Q: The target is a bacterial transmembrane protein: MTGVAPEALAVLDFWFLLPDHPGHGTYRPEWFRKDAAFDATIRDRFGAAVEAALNTTLDAGPDEALLARILLLDQFTRNIFRDTPRAFTGDAQALGLAETLVGAGRDKNLSPFQRWFAYLPFEHGESLLDQERAVALFAGLRREMKTAAFDSAYDYAIRHREVIARFGRFPHRNAILGRASTPEEIEFLKQAGSSF

The starting binder is a nanobody: EVQLVESGGGLVQAGGSLRLSCAASGFTSSTFNSGWYRQAPGKQRVVVASIFADGSTDYPDSVKGRFTISRDNAKNTVYLQMNSLKPEDTAVYYCAKKRLPSGGGELHWGQGTQVTVSS

A model of the two together, with the target as the first chain:
């Protein structure tokens, strides 16, 4: 990748596997499973990169560099800082990078699984317009790929939008962020799947 | 200060058309996402049209083919053309806008305009 820093390539190779790996181009359960050993691996290999990304900005670069930074800010923070406010502190920057990729049509240069993660910052937003963008983008992936994995990705986008439409925010973040839950949110939080 | 002002609502007979406008002030950026939402009494506010910074649009099935969102960036105005109106389209219609690439920036709402479709 011309112009892509080695660290960014390491992030992508870790997350999506190298092209000659048998799992390359397939769904990985590790992406969405709570797993302390996987979290520890990310912390050990990429903890410094995550800290650097949280303390800097990136305005420009190749598509893959922007995607790697989205992963550090939006995904690896969730692995490393699980159940703390820090899990979410990268979300605003990750969303800006996602807006840059999608707003310029550059997301089309990424593979379908890479686009999945380029689009997750919209799904994580507590704004209805971010949610509408996520639903539209995952609908497009679903039409293109027509697999159980991308059907599920679209279903999660719909479910995230329903929560934001109902509450204006994600109730499962309230305790973590020190936000008082409403009675309606408390009842919602008793349901299976309320934290996705 | 960002302000959104909707206009163009009113009473119309079923099968008729209306065009809503949402004029914005305080937005100087050429890059934003916009949407039209509606809320019937006792119901949640729901999206009826979205237009994104790249010009792409999206609609729920309930209005697809009848409603068209468009924008005029020079006037900071977003429009909703509503054709073949039905009584179930009766609602308060809200404009929403978000400046980009602010990342997590605030979603701004207008005050709403009433649309009433009589049978």
């Amino acid at each position: 990748m011309t112009g892509v820093a080695p660290e960014a390539l390491a992030v992508l190779d870790f997350w999506f596997l190298l092209p000659d790996h048998p799992g390359h181009g397939t769904y990985r359960p590790e992406w969405f499973r709570k797993d302390a050993a996987f979290d520890a691996t990310i912390r050990d290999r990429f903890g410094a990169a995550v800290e650097a990304a949280l303390n800097t900005t990136l305005d420009a670069g190749p598509d893959e560099a922007l995607l790697a930074r989205i992963l550090l800010l939006d995904q690896f923070t969730r692995n490393i800082f699980r159940d703390t406010p820090r899990a979410f502190t990268g979300d605003a920057q990750a969303l800006g990078l996602a807006e840059t990729l999608v707003g310029a049509g550059r997301d089309k240069n990424l593979s379908p699984f890479q686009r999945w993660f380029a689009y997750l910052p919209f799904e994580h937003g507590e704004s209805l317009l971010d949610q509408e963008r996520a639903v539209a983008l995952f609908a497009g992936l679903r039409r293109e790929m027509k697999t159980a994995a991308f059907d599920s990705a679209y279903d999660y986008a719909i479910r995230h939008r329903e929560v934001i439409a109902r509450f204006g925010r994600f109730p499962h973040r309230n305790a973590i962020l020190g936000r008082a839950s409403t009675p309606e949110e408390i009842e919602f939080l008793k349901q299976a799947g309320s934290s996705f | 200060e960002v302000q959104l002002v909707e206009s163009g609502g009113g009473l119309v007979q079923a099968g008729g058309s209306l065009r809503l406008s949402c004029a914005a002030s305080g937005f100087t950026s050429s890059t934003f996402n916009s949407g039209w939402y509606r809320q019937a009494p006792g119901k949640q506010r729901v999206v009826v049209a979205s237009i994104f910074a790249d010009g792409s649009t999206d609609y729920p099935d309930s209005v697809k083919g009848r409603f068209t969102i468009s924008r005029d960036n020079a006037k900071n105005t977003v429009y909703l053309q509503m054709n073949s109106l039905k009584p179930e389209d009766t609602a308060v219609y809200y404009c929403a806008k978000k400046r980009l690439p602010s990342g997590g920036g605030e979603l701004h709402w207008g005050q709403g305009t009433q649309v009433t479709v009589s049978s």

Where does it sit?

A: On a mostly helical patch including target Glu99, Gly103 and the stretch from Ser127 to Ala136. Numbering is sequential along each chain, not by an antibody scheme. All structures and binding changes here are computed, not measured in a lab.

Q: Call the best design so far the reference. Binder Asp58 rests against target Ala136. How does D58R affect the favourability of binding?

A: It is predicted to go down. The model finds no reliable placement, so contacts cannot explain why.

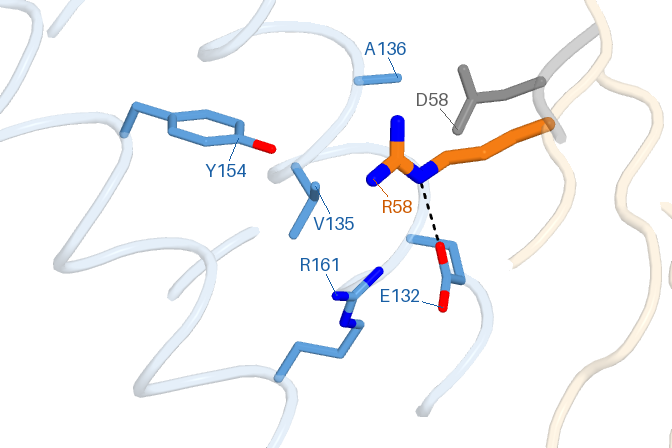
D58R near target Glu132, Val135 and Ala136, with the old side chain gray, the new one orange and target residues blue. The close-ups each come from a single predicted structure, whose polar contacts are dashed; the text follows the consensus of the predictions, so the two can differ.

Q: Binder Asp54 meets target Gly103 and forms a salt bridge with target Arg133, while binder Gly104 grazes target Leu95. How does D54N/G104Y compare with the reference?

A: It is predicted to bind worse. Its position is uncertain, and either the lost charge or the added bulk could be responsible.

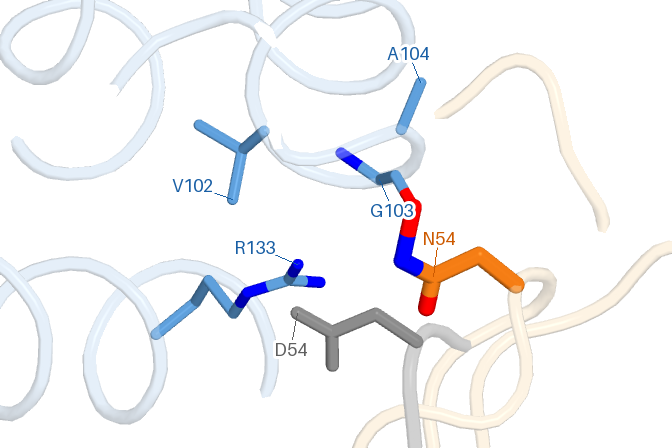
D54N beside target Gly103 and Arg133.

Q: Binder Phe52, in CDR2, lies against target Glu132 and Arg133. Is F52R likely to make the binder stickier?

A: No, likely less sticky. No clear pose emerges, perhaps because a positive charge replaces a packing ring beside the target's arginine.

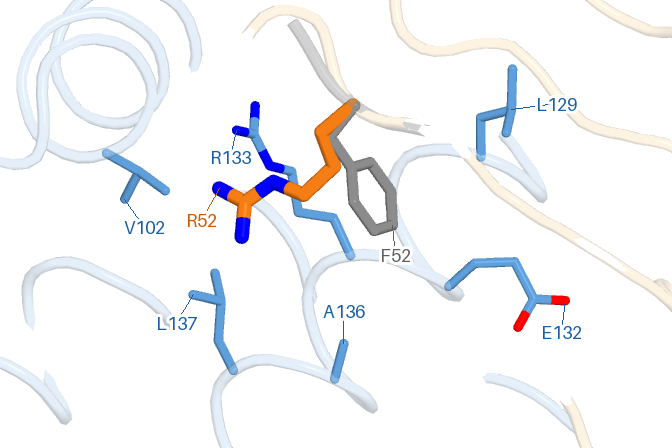
F52R overlaid on the reference pose, near target Glu132 and Arg133.

Q: Binder Thr31, in CDR1, has no steady target contact. Does T31N compromise recognition?

A: No, predicted recognition improves, and this variant becomes the reference. Asn31 has no steady partner either, so the contacts leave the gain unexplained.

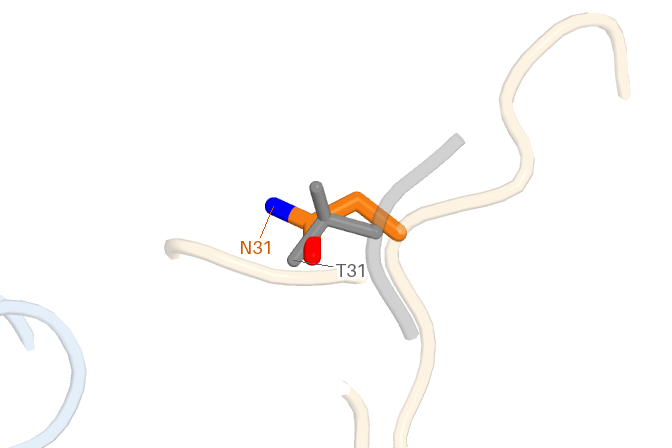
T31N, with no target residue close enough to draw.

Q: Binder Leu107, in CDR3, touches target Leu128 and Leu129. What does L107E do to the favourability of binding?

A: It rises sharply in the prediction, and the swap is kept. Glu107 lies against target Ser127, hydrogen-bonding to it and to the backbone of both leucines. Binder Ala96 also gains contact with target Leu129. A carboxylate probably suits this spot because the start of a helix exposes backbone NH groups that leucine's side chain cannot satisfy.

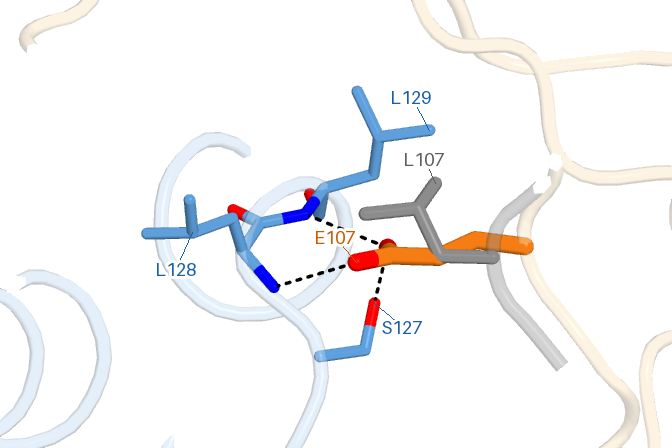
L107E beside target Ser127, Leu128 and Leu129.

Q: Binder Asn33 only brushes target Leu129. After N33D, how does the binder compare with the reference?

A: It is expected to bind worse. Asp33 forms a salt bridge with target Arg133 while binder Asp54 loses its own, so the two aspartates may compete for one partner.

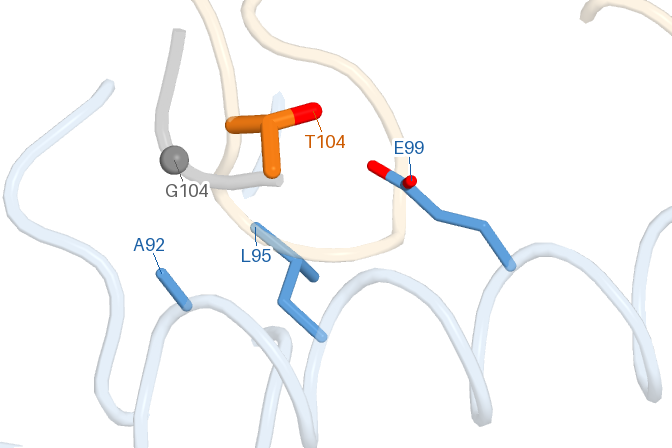
G104T overlaid on the reference pose, near target Ala92, Leu95 and Glu99.

Q: Hold on, S34R/G104T precedes N33D in the sequence of variants, on that same reference. Binder Ser34 skims target Leu129, and binder Gly104 skims target Ala92 and Leu95. Is that pair likely to be stickier?

A: No, likely far less sticky. It has no dependable pose. Crowding is plausible, but neither swap can be singled out. Neither this variant nor N33D replaces the reference.

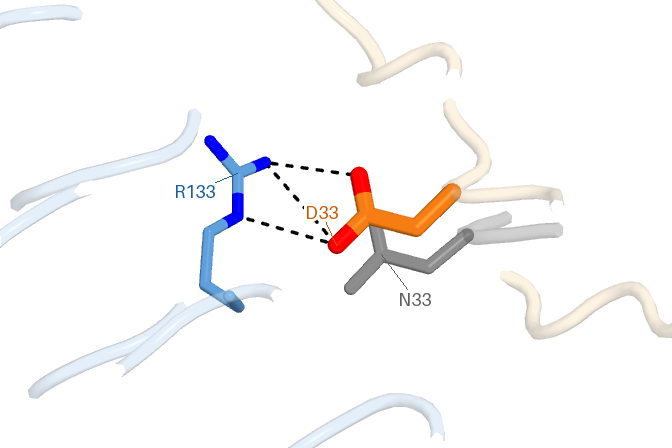
N33D beside target Arg133.

Q: With binder Asn33 still brushing target Leu129 and binder Asp58 against target Ala136, does N33D/D58R compromise recognition?

A: No, modelled recognition improves, and both swaps join the reference. Asp33 again takes target Arg133 from binder Asp54, and Arg58 rests on target Ala136. Binder Asn31 now hydrogen-bonds to the backbone of target Gly103, binder Leu100 touches that glycine, and binder Lys98 gains a salt bridge with target Glu99. Binder Glu107 loses its packing against target Ser127 but keeps the hydrogen bond.

Each swap fares worse alone, so they may cooperate, perhaps by balancing charge. However, the lone D58R variant also lacks T31N and L107E, so the background could matter.

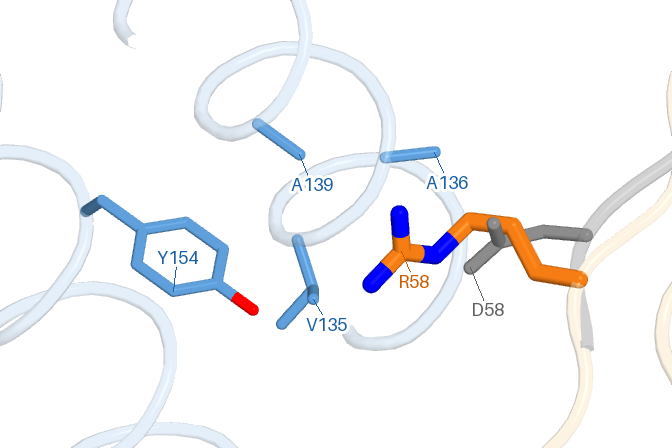
D58R near target Val135, Ala136, Ala139 and Tyr154.

Q: Binder Phe52 now covers target Glu132, Arg133 and Ala136. How does F52N affect the favourability of binding?

A: It is predicted to drop steeply. The model cannot place this variant with confidence. A small polar amide probably cannot replace the ring's broad surface.

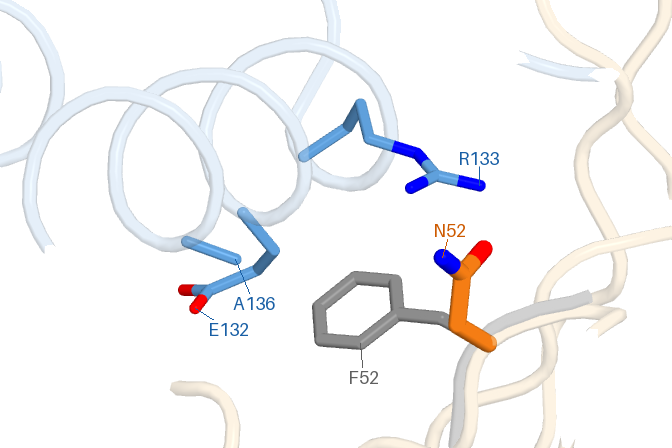
F52N overlaid on the reference pose, near target Glu132, Arg133 and Ala136.

Q: Binder Asn31 hydrogen-bonds to the backbone of target Gly103. How does the reversal N31T compare with the reference?

A: It is predicted to bind comparably, so Asn31 stays. Thr31 leans on the same glycine, suggesting that the hydrogen bond is dispensable here.

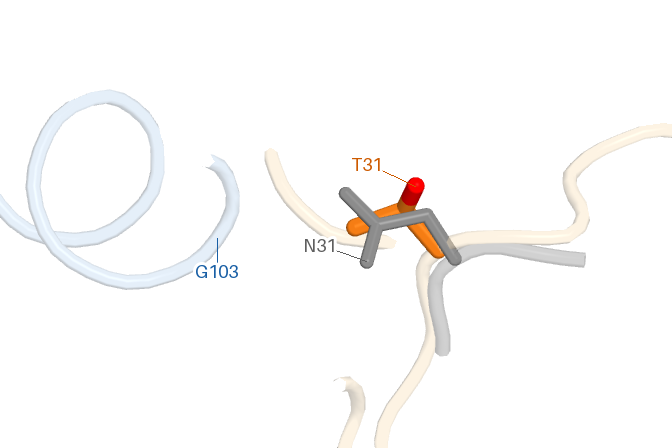
N31T beside target Gly103.

Q: Binder Phe52 covers target Glu132, Arg133 and Ala136, and the backbone of binder Gly104 hydrogen-bonds to target Glu99. Is F52Y/G104S likely to be stickier?

A: No, likely much less sticky. Tyr52 keeps only target Arg133, and Ser104 has no steady contact. Binder Asn31 and Leu100 lose target Gly103, although binder Glu107 settles back against target Ser127. The tyrosine hydroxyl may fit poorly, but this variant alone cannot separate the swaps.

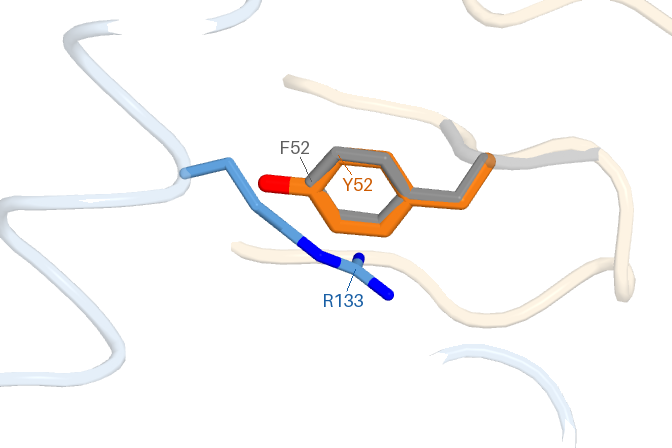
F52Y beside target Arg133, with the old binder overlaid on the new pose.

Q: Binder Glu107 hydrogen-bonds to target Ser127 and touches target Leu129. Does E107L compromise recognition?

A: Yes, predicted recognition suffers badly. Leu107 still touches target Leu129, but its side chain cannot hydrogen-bond. Binder Ala96 loses that leucine, and binder Asn31 and Leu100 lose target Gly103, so the glutamate seems to steady the wider interface.

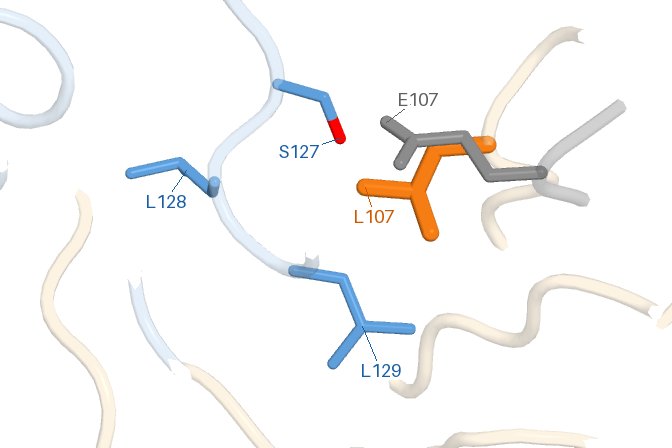
E107L beside target Ser127, Leu128 and Leu129.

Q: Binder Arg58 rests on target Ala136, while binder Glu107 holds target Ser127 and Leu129. How does R58W/E107S affect the favourability of binding?

A: It falls greatly in the prediction. The binder shifts, and neither new residue finds a steady partner. Binder Asn31 and Leu100 leave target Gly103, and binder Pro101 leaves target Glu99. Losing the glutamate is a plausible cause, though the bulky tryptophan may contribute.

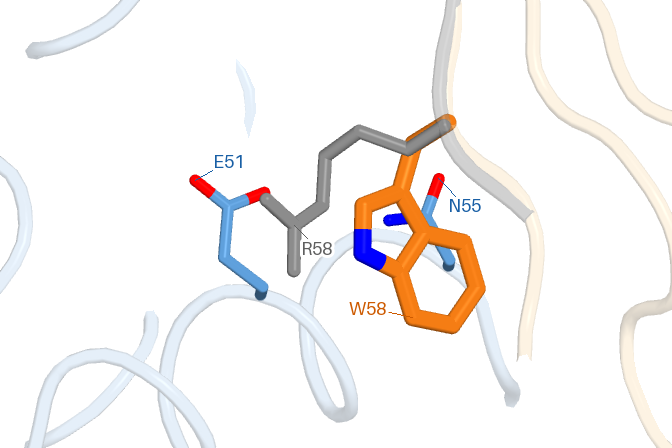
R58W near target Glu51 and Asn55, with the old binder overlaid on the new pose.

Q: Binder Lys98 forms salt bridges with target Glu99 and Asp130, and the backbone of the binder's own Gly103 hydrogen-bonds to that Glu99. How does K98N/G103R compare with the reference?

A: It is predicted to bind far worse, with no trustworthy pose. Removing the lysine's charge or restricting the glycine's flexibility could each explain that.

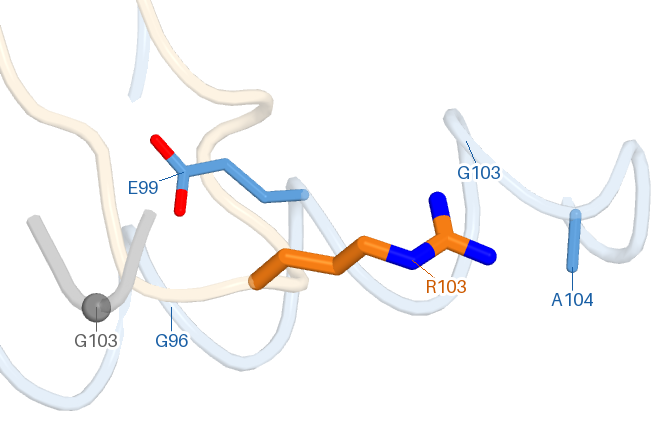
G103R overlaid on the reference pose, near target Gly96, Glu99 and Gly103.

Q: Is K98T alone, replacing that partner of target Glu99 and Asp130, likely to make the binder stickier?

A: No, likely far less sticky, and its placement is uncertain. Short, neutral threonine presumably cannot link the two acids as lysine does.

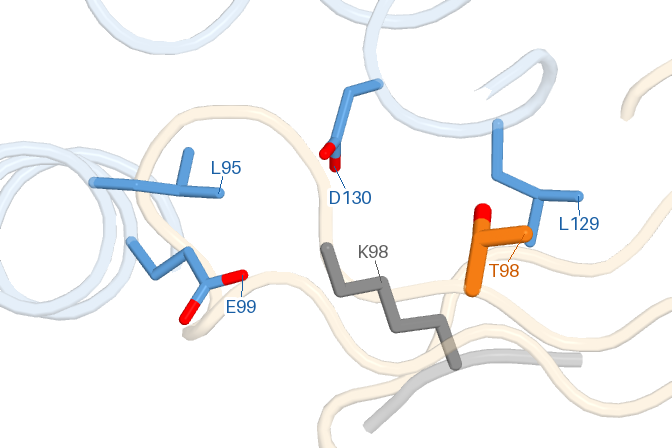
K98T overlaid on the reference pose, near target Glu99 and Asp130.

Q: Binder Gly104 bonds through its backbone to target Glu99. Does G104S alone compromise recognition?

A: No, predicted recognition is about the same, and the reference stays. Ser104 has no steady contact, and binder Gly103 also loses its bond to target Glu99, so those bonds seem expendable. This points to the tyrosine as the main problem in F52Y/G104S.

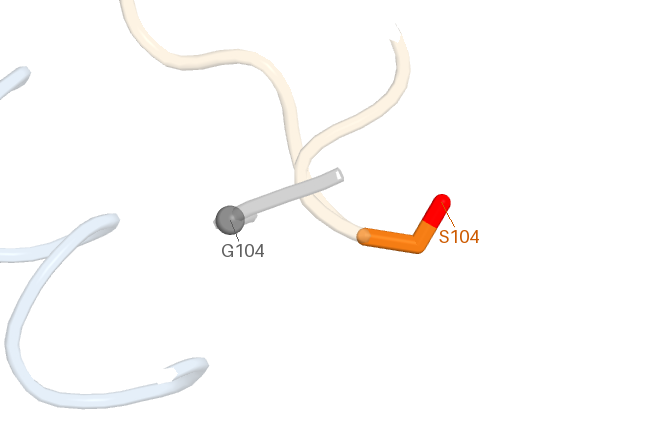
G104S with the old binder overlaid on the new pose and no target residue close enough to draw.

Q: Which design is best overall?

A: The one carrying T31N/N33D/D58R/L107E, which has a confidently modelled interface and is predicted to bind far better than the start: EVQLVESGGGLVQAGGSLRLSCAASGFTSSNFDSGWYRQAPGKQRVVVASIFADGSTRYPDSVKGRFTISRDNAKNTVYLQMNSLKPEDTAVYYCAKKRLPSGGGEEHWGQGTQVTVSS

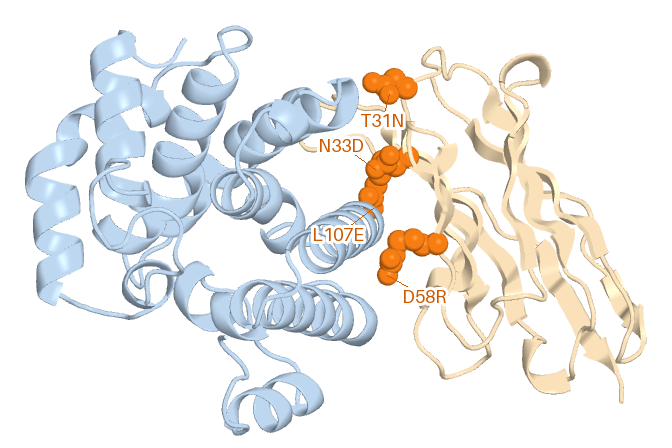
The final complex, with the target pale blue, the binder pale orange and side chains changed from the start as orange spheres.

Q: What does this target want from a binder?

A: The predictions favor three anchors: a glutamate at binder position 107 to hydrogen-bond with target Ser127, a lysine at 98 to link target Glu99 and Asp130, and a phenylalanine at 52 across target Glu132, Arg133 and Ala136. Around them, binder Tyr37 and Trp109 cover target Leu128 and Leu129, though no variant tests those two aromatics.

They also favor binder Asp33, paired with target Arg133, when binder Arg58 accompanies it. In the final setting, binder position 31 accepts asparagine or threonine, and 104 accepts glycine or serine. They argue against leucine at 107, a neutral residue at 98, and polar or charged replacements at 52, probably even tyrosine.